# Designing a nanobody against TolA

The target is protein TolA from Xanthomonadaceae: MTAAAATAQPTAGQGGTNTDLSAKYAAAIQQKVLAQWVRPPSVPPGQKCSINIRQLPGGTVMEAKVAPGCPYDEAGQRSIEAAVLSAQPLPYRGFESVFQRNLTFVFTPQD

The starting nanobody, numbered sequentially along its chain, is: QVQLVESGGGSVQAGGSLRLSCAASGVTISSYVVGWFRQAPGKQREFVAAIPPSGRTTYYADSVKGRFTITRDNAKNTMYLQMDSLKPEDTAVYYCNAWDYYSNDPDYDYWGQGTQVTVSS

Here is the predicted structure of the unmutated complex.
Amino acid sequence: MTAAAATAQPTAGQGGTNTDLSAKYAAAIQQKVLAQWVRPPSVPPGQKCSINIRQLPGGTVMEAKVAPGCPYDEAGQRSIEAAVLSAQPLPYRGFESVFQRNLTFVFTPQD
Amino acid sequence: QVQLVESGGGSVQAGGSLRLSCAASGVTISSYVVGWFRQAPGKQREFVAAIPPSGRTTYYADSVKGRFTITRDNAKNTMYLQMDSLKPEDTAVYYCNAWDYYSNDPDYDYWGQGTQVTVSS
């Protein structure tokens, strides 16, 4: 993982069970979004921020909006929204059965 | 109870136009994302176009961009797909779809029965 690692977590409807494909889906989203994230110096390690993503089948993002309670400043919040938008189309091919129209993606910067 | 009913399908020569309609009843679609999907024989259903509740931004698959136009008329609880410059590759059953912008609950994800579009070369 890079020093700016973040995790993606599906909405509560995912089940949180032993399905391998759901885990691969979350990892693929995480990898693509993190590749686009330009982390501002103001975002400290260990601080979590959730972003709500609304997407179309095929991975086009309609909306990426920081959830209430995010501890990041304005620059931090804009950077994670931009990372999600720049990562579109989000992974879709091969993940159709675990696809979610509404996602929550949790940024957890490491180091 | 909730129904989405497509109309306007049919047969047309390549280069022609068709306009599909999708009328909703039993639900008010003004807060929904509404869209069109299509399925050709032997293929998986694919996204064609969508218009969210705001109506400010429309979304299209690359294969139809510039040729198809999605609109909605919330007063008539109806959405439309104008299909211009039709190609044989557009031959498919077209389904309208409405889903709640704010929910993953499948009880708020509605599909029509489909309307056939056939484009002859």

All structures here are computed, and the effects on binding are estimates that no experiment has tested.

## Round 1: S31T/Y32L/Y101L

In the prediction, the S31T/Y32L/Y101L mutant looks like a wash. Binder positions 31 and 32, in CDR1, make no steady target contact before or after. In CDR3, Y101 lies against target R54, forms a backbone hydrogen bond to it, and hydrogen-bonds to target E63.

Leucine loses both bonds but packs against target R54 and M62, while binder V33 loses M62. The new nonpolar contact may offset the losses. The starting design remains the parent, the design on which the next replacements are made.

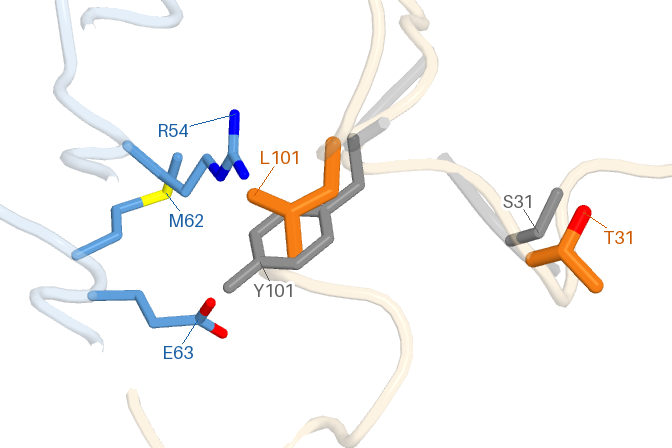
Y101L and S31T are shown with target R54, M62 and E63, with old side chains gray, new ones orange and target residues blue. In every panel, a dashed line is a polar contact in that particular model; the text follows the consensus of the predictions, so the two can differ.

## Round 2: Y101W

Relative to the parent, Y101W is predicted to bind about the same. Tryptophan keeps the backbone hydrogen bond to target R54, adds one to target N102, and spreads across target R54, M62 and E63. The hydrogen bond to E63 disappears, so broader packing plausibly just pays for a lost polar contact. The parent keeps its tyrosine.

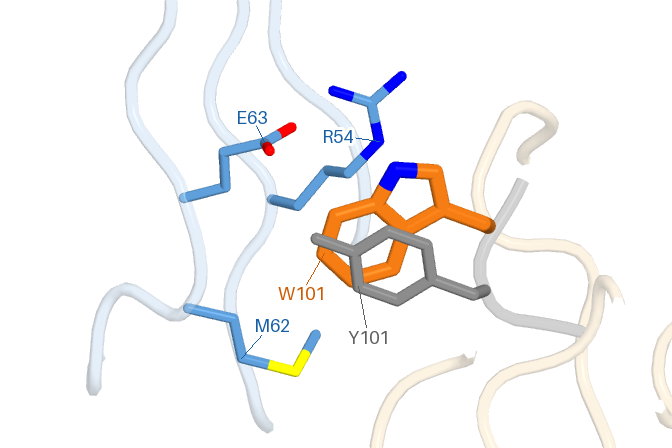
Y101W is shown with target R54, M62 and E63.

## Round 3: V33K/Y59M/N97T

Binding is modeled for V33K/Y59M/N97T, and it suffers badly. In the parent, V33 in CDR1 touches target M62, Y59 in CDR2 covers target L56, T60 and M62, and N97 in CDR3 grazes target R101. The variant has no reliable placement on the target. A charged lysine beside a nonpolar patch is a reasonable suspect, but the replacements cannot be judged separately. None is kept.

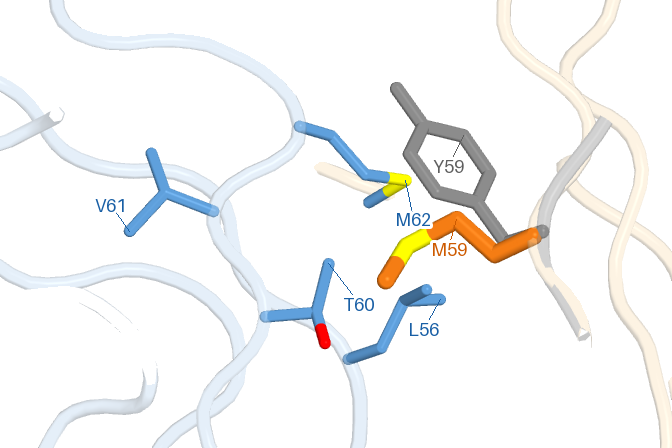
Y59M is overlaid on the parent's pose beside target L56, T60, V61 and M62.

## Round 4: W99L/S103N/N104G

The modeled W99L/S103N/N104G mutant looks like a large step backward. All three positions lie in CDR3. Binder W99 rests on target L56 and R101, S103 makes a backbone hydrogen bond to target N102, and N104 hydrogen-bonds to target T11, Q100 and the backbone of N102.

No dependable complex emerges for the variant. Glycine removes the amide at 104 and makes a loop more flexible, which could contribute to the loss. The parent stays.

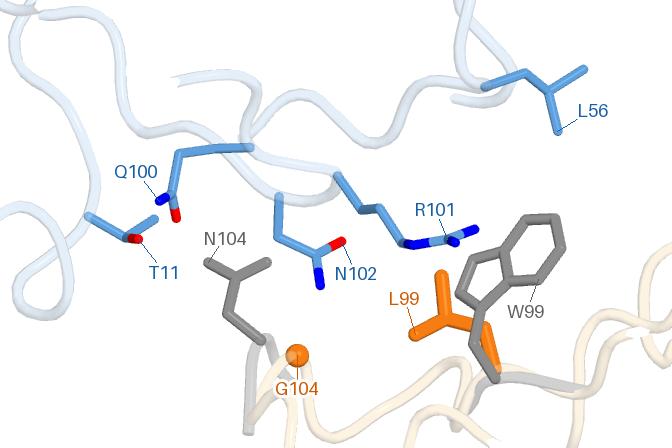
N104G and W99L are overlaid on the parent's pose with target T11, L56, Q100, R101 and N102.

## Round 5: Y101S/Y102I/D109N

Compared with the parent, Y101S/Y102I/D109N is expected to bind far worse. It removes two CDR3 rings that lie against target R54 and neutralizes binder D109, which forms a salt bridge with target R101. The new contacts are unknown because the binding geometry is uncertain. Disturbing the partners of both arginines at once may be too costly, and the variant is dropped.

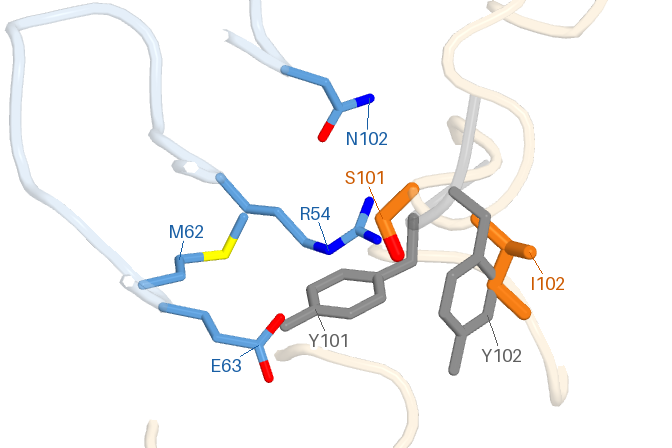
Y101S and Y102I are placed on the parent's pose with target R54, M62, E63 and N102.

## Round 6: P52V/Y101R/S103F

When binding is computed for P52V/Y101R/S103F, it falls sharply. Binder P52 in CDR2 only brushes target M62, while Y101 and S103 form backbone hydrogen bonds to target R54 and N102, respectively. The variant finds no convincing pose. Arginine might be repelled by target R54, and phenylalanine might crowd the loop, but neither effect is isolated here. The parent is unchanged.

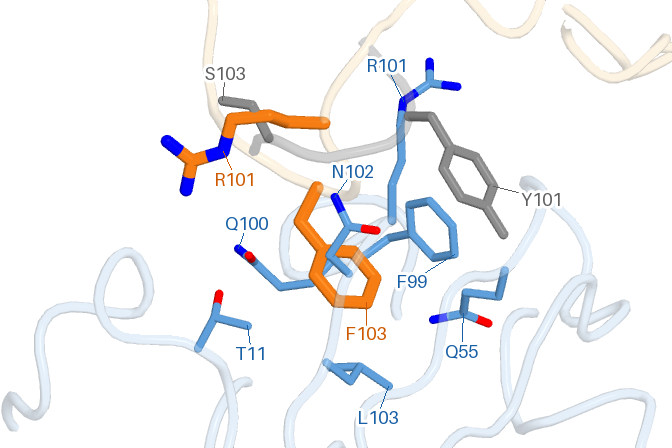
Y101R and S103F are overlaid on the parent's pose with target residues including T11, Q100, R101 and N102.

## Round 7: Y59I/W99E/N104T

The Y59I/W99E/N104T mutant looks like a major setback in the prediction. Binder Y59 and W99 lose the rings that contact target L56, and the hydrogen-bonding N104 becomes a shorter, branched threonine. Without a trustworthy structure of the variant, we cannot tell which change matters most. The set is discarded.

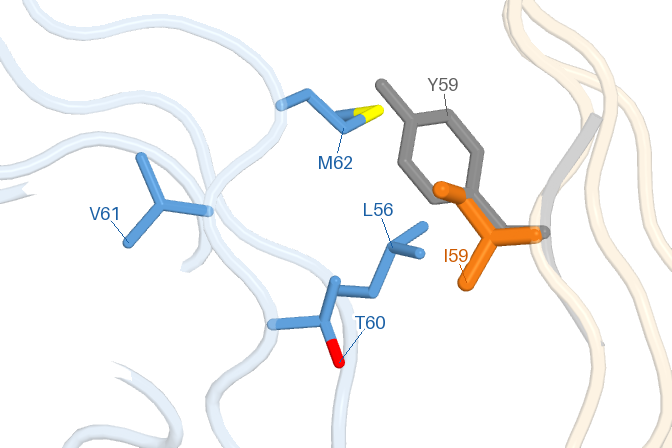
Y59I is placed on the parent's pose beside target L56, T60, V61 and M62.

## Round 8: T57R/Y59I/W99G

Relative to the parent, T57R/Y59I/W99G is predicted to bind better. In CDR2, T57 has no steady contact, whereas R57 just reaches target E63. Binder I59 keeps target M62 but gives up L56 and T60. Binder G99 loses the tryptophan's packing and only skims target R101.

These look like local losses, but the whole pose shifts. Framework residues Q44 and F47 gain contacts with target R93 and T60, respectively, and binder P52 settles against target M62. Removing bulk may let the nanobody seat itself better, although no single replacement can take the credit. Notice that Y59I also appears in round 7, with different companions and the opposite outcome. This variant becomes the parent.

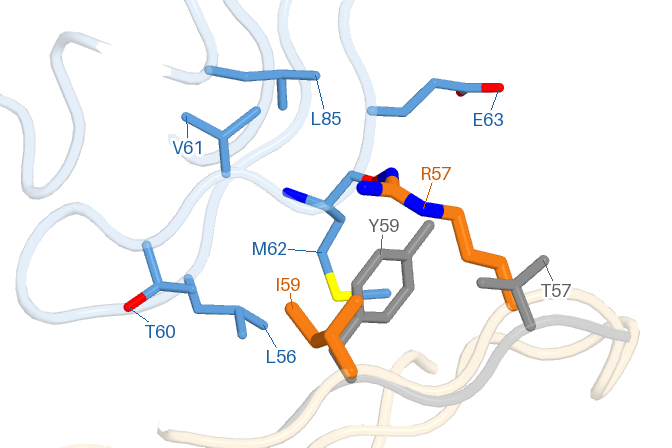
Y59I and T57R are shown with the old binder laid onto the new pose, alongside target residues including L56, T60, M62 and E63.

## Round 9: P52S

Binding is modeled for P52S, and the replacement helps. Proline presses against target M62, while serine hardly meets it. Elsewhere, binder R57 gains packing with target M62, and binder V33 with target L56. A smaller, less rigid residue in CDR2 may let its neighbors fit the nonpolar patch more closely. P52S is carried forward.

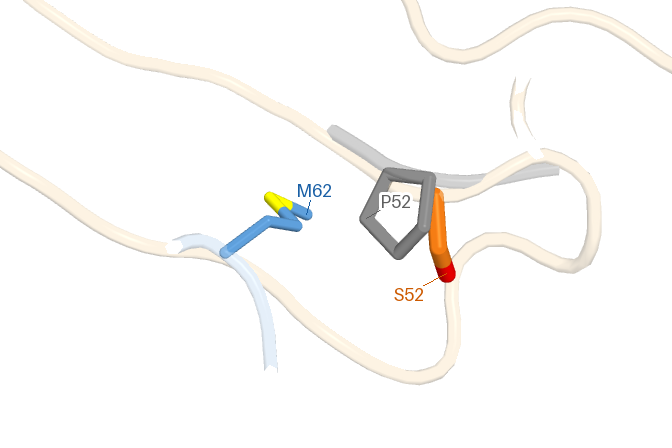
P52S is shown beside target M62.

## Round 10: G99T/Y102H/D109E

As modeled, the G99T/Y102H/D109E mutant looks like a long step backward. Locally, the contacts seem attractive: binder T99 packs against target R101, H102 hydrogen-bonds to target R54, and E109 preserves the salt bridge. The parent's G99 and Y102 make only glancing contacts. Binder S103 and D105 also gain backbone hydrogen bonds to target R101.

However, binder A50 leaves target L56, and binder N97 and Y101 lose their hydrogen bonds to target R101 and E63, respectively. The new contacts may come at the expense of a better overall arrangement. The parent stays.

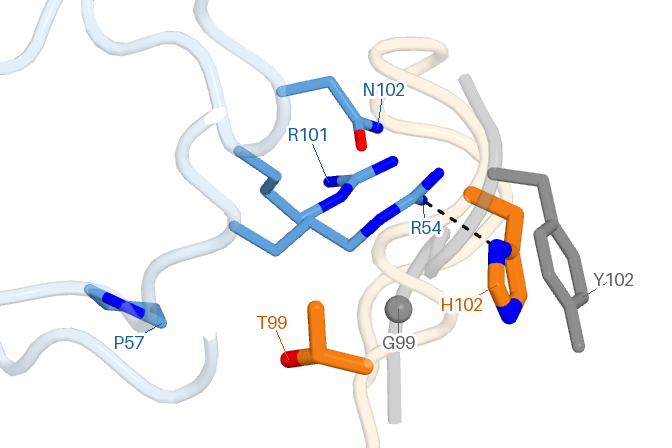
Y102H and G99T are shown with target R54, P57, R101 and N102.

## Round 11: I59Y/G99W/Y101L

Against the parent, I59Y/G99W/Y101L is expected to bind much more weakly. It restores the starting rings at binder positions 59 and 99 and removes the tyrosine that bonds to target E63. The resulting pose is unreliable.

Binder Y59, W99 and L101 coexist without a predicted penalty in round 1, so the surrounding sequence seems to matter. Perhaps the large rings fit poorly once R57 and S52 are present. The variant is set aside.

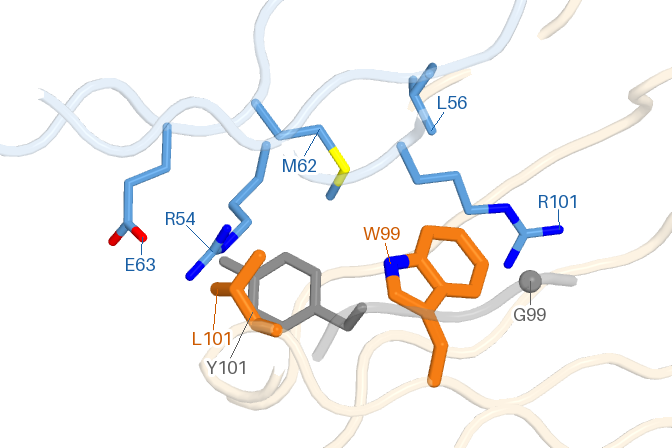
Y101L and G99W are shown with target R54, L56, M62, E63 and R101.

## Round 12: G99S/Y101F/S103I

Computed binding drops steeply with G99S/Y101F/S103I. Serine adds a side chain near target R101, phenylalanine lacks the hydroxyl available to bond with target E63, and isoleucine puts branched bulk where the binder makes a backbone hydrogen bond to target N102. Any of these could unsettle CDR3, but the complex is too uncertain to show which does. The parent is retained.

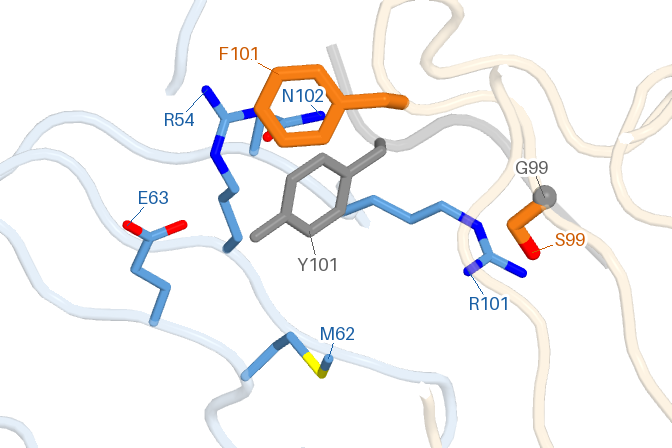
Y101F and G99S are overlaid on the parent's pose with target R54, M62, E63, R101 and N102.

## Round 13: S31T/Y32L/V34L

In the prediction, the S31T/Y32L/V34L mutant looks like an improvement. None of these CDR1 residues steadily touches the target before or after, so the contacts do not explain the gain. An indirect effect on neighboring binder V33 is possible. S31T/Y32L also appears in round 1, but with another parent and another third replacement, so the comparison does not isolate V34L. All three enter the parent.

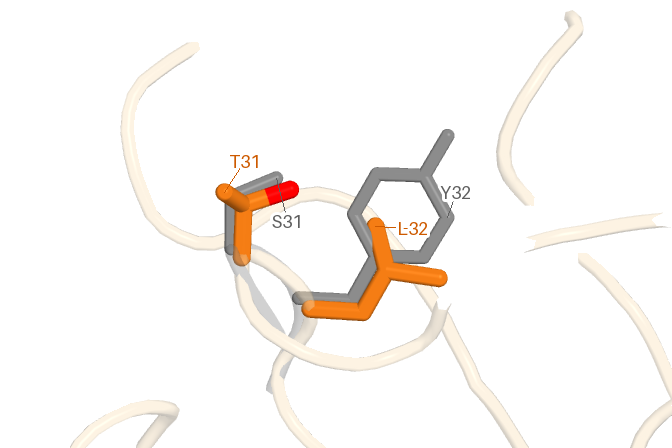
S31T and Y32L are shown, with no target residue near enough to be drawn.

## Round 14: Y102N

Relative to the parent, Y102N is predicted to bind about equally well. Binder Y102 makes only slight contact with target R54 and N102. The asparagine forms a hydrogen bond to target R54, but binder N104 loses its bond to target T11. The gain and loss may cancel, and the parent keeps Y102.

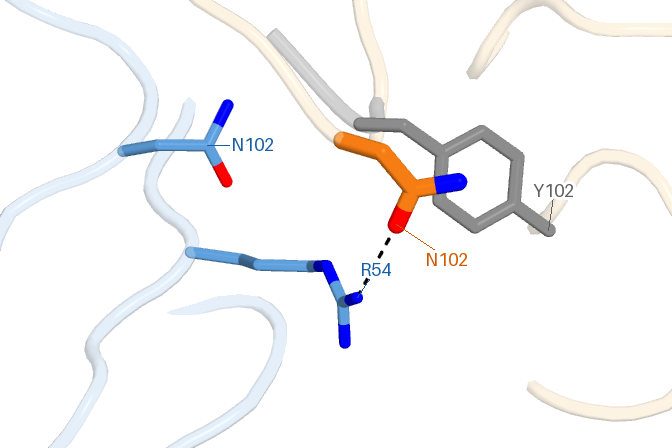
Y102N is shown with target R54 and N102.

## Round 15: S52F/R57N/I59Y

Binding is modeled for S52F/R57N/I59Y, and these replacements hurt it severely. In the parent, R57 hydrogen-bonds to the backbone of target M62 and lies along M62 and E63. Binder I59 also packs against M62, and S52 sits at its edge.

The variant cannot be placed with confidence. Asparagine lacks arginine's reach and charge, and two added rings may overcrowd CDR2. None of the replacements is kept.

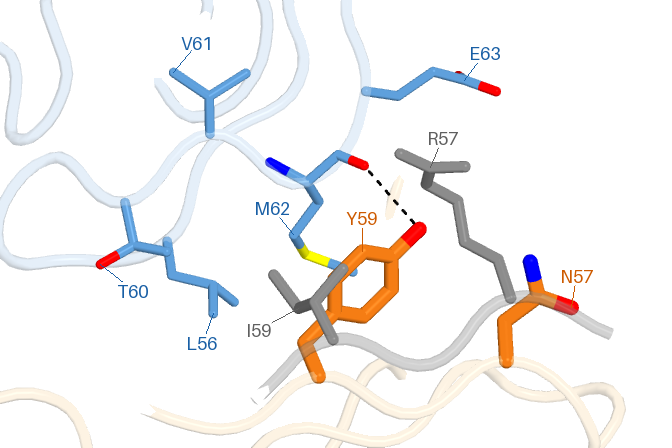
I59Y and R57N are shown with target L56, T60, V61, M62 and E63.

## Round 16: Y101R

The modeled Y101R mutant looks much worse than the parent. The new arginine keeps the backbone hydrogen bond to target N102 but loses the tyrosine's packing and backbone bond with target R54, along with its bond to target E63. It also puts a positive charge close to that of R54. Elsewhere, binder V33, A50 and N104 lose contacts with target L56, M62 and T11, respectively, although N104 gains a hydrogen bond to target N102.

This single replacement isolates the position. Uncharged leucine and tryptophan are tolerated there in the starting background, so charge repulsion is a likely cause. The parent stays.

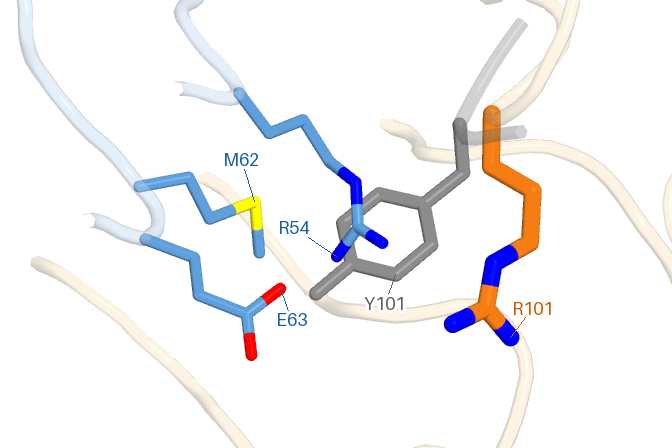
Y101R is shown with target R54, M62 and E63.

## Round 17: R57S/G99E/Y102F

Compared with the parent, R57S/G99E/Y102F is expected to bind far less well. Serine is probably too short to replace binder R57 along target M62 and E63. Glutamate at 99 could in principle pair with target R101 but may not fit, while Y102F alters a residue that scarcely meets the target. No credible pose is available to separate these effects, and the variant is dropped.

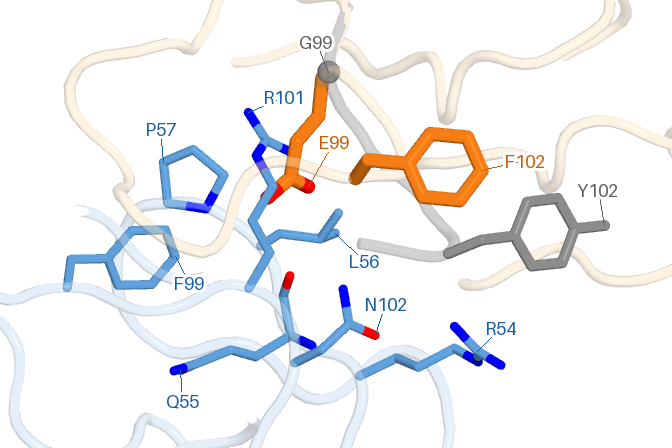
G99E and Y102F are overlaid on the parent's pose with target residues including R54, L56, P57, R101 and N102.

## The resulting design

The best design is the parent from round 13, which carries S31T/Y32L/V34L/P52S/T57R/Y59I/W99G. It is predicted to bind far better than the starting nanobody, and its interface is modeled with confidence.

Its sequence is: QVQLVESGGGSVQAGGSLRLSCAASGVTISTLVLGWFRQAPGKQREFVAAISPSGRRTIYADSVKGRFTITRDNAKNTMYLQMDSLKPEDTAVYYCNAGDYYSNDPDYDYWGQGTQVTVSS

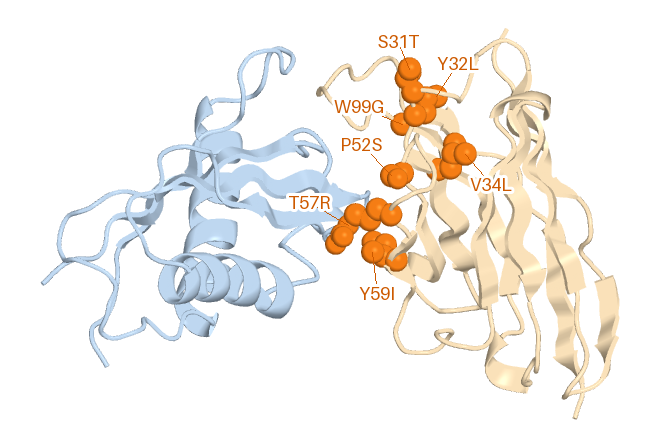
The final complex is shown with the target pale blue, the binder pale orange and side chains that differ from the start as orange spheres.

## What the predictions favor against TolA

The predictions favor nonpolar cover for target L56, P57, T60 and M62. Binder V33 and A50 meet L56 and M62, and binder I59 adds to the packing on M62. The framework takes part too: F37 and W111 meet target P57, F47 covers target L56 and T60, and Q44 reaches target R93. In CDR2, serine is preferred to proline at 52, and the long R57 follows target M62 and E63.

In CDR3, they favor a polar network. Binder N97 and the acidic D109 engage target R101, S103 makes a backbone bond to target N102, and N104 bonds to target T11, Q100 and the backbone of R101 and N102. Binder position 101 suits a large, uncharged side chain against target R54, with tyrosine also bonding to target E63. The best design has glycine at 99, and every later variant that enlarges it fares far worse, though always alongside other replacements.

The clearest thing to avoid is a positive charge at binder position 101. The combined replacements also argue, less directly, against large rings at 52 and 59 in the shifted pose, against shortening R57, and against removing the N104 amide. A new hydrogen bond is no assurance of better predicted binding when existing contacts are lost with it.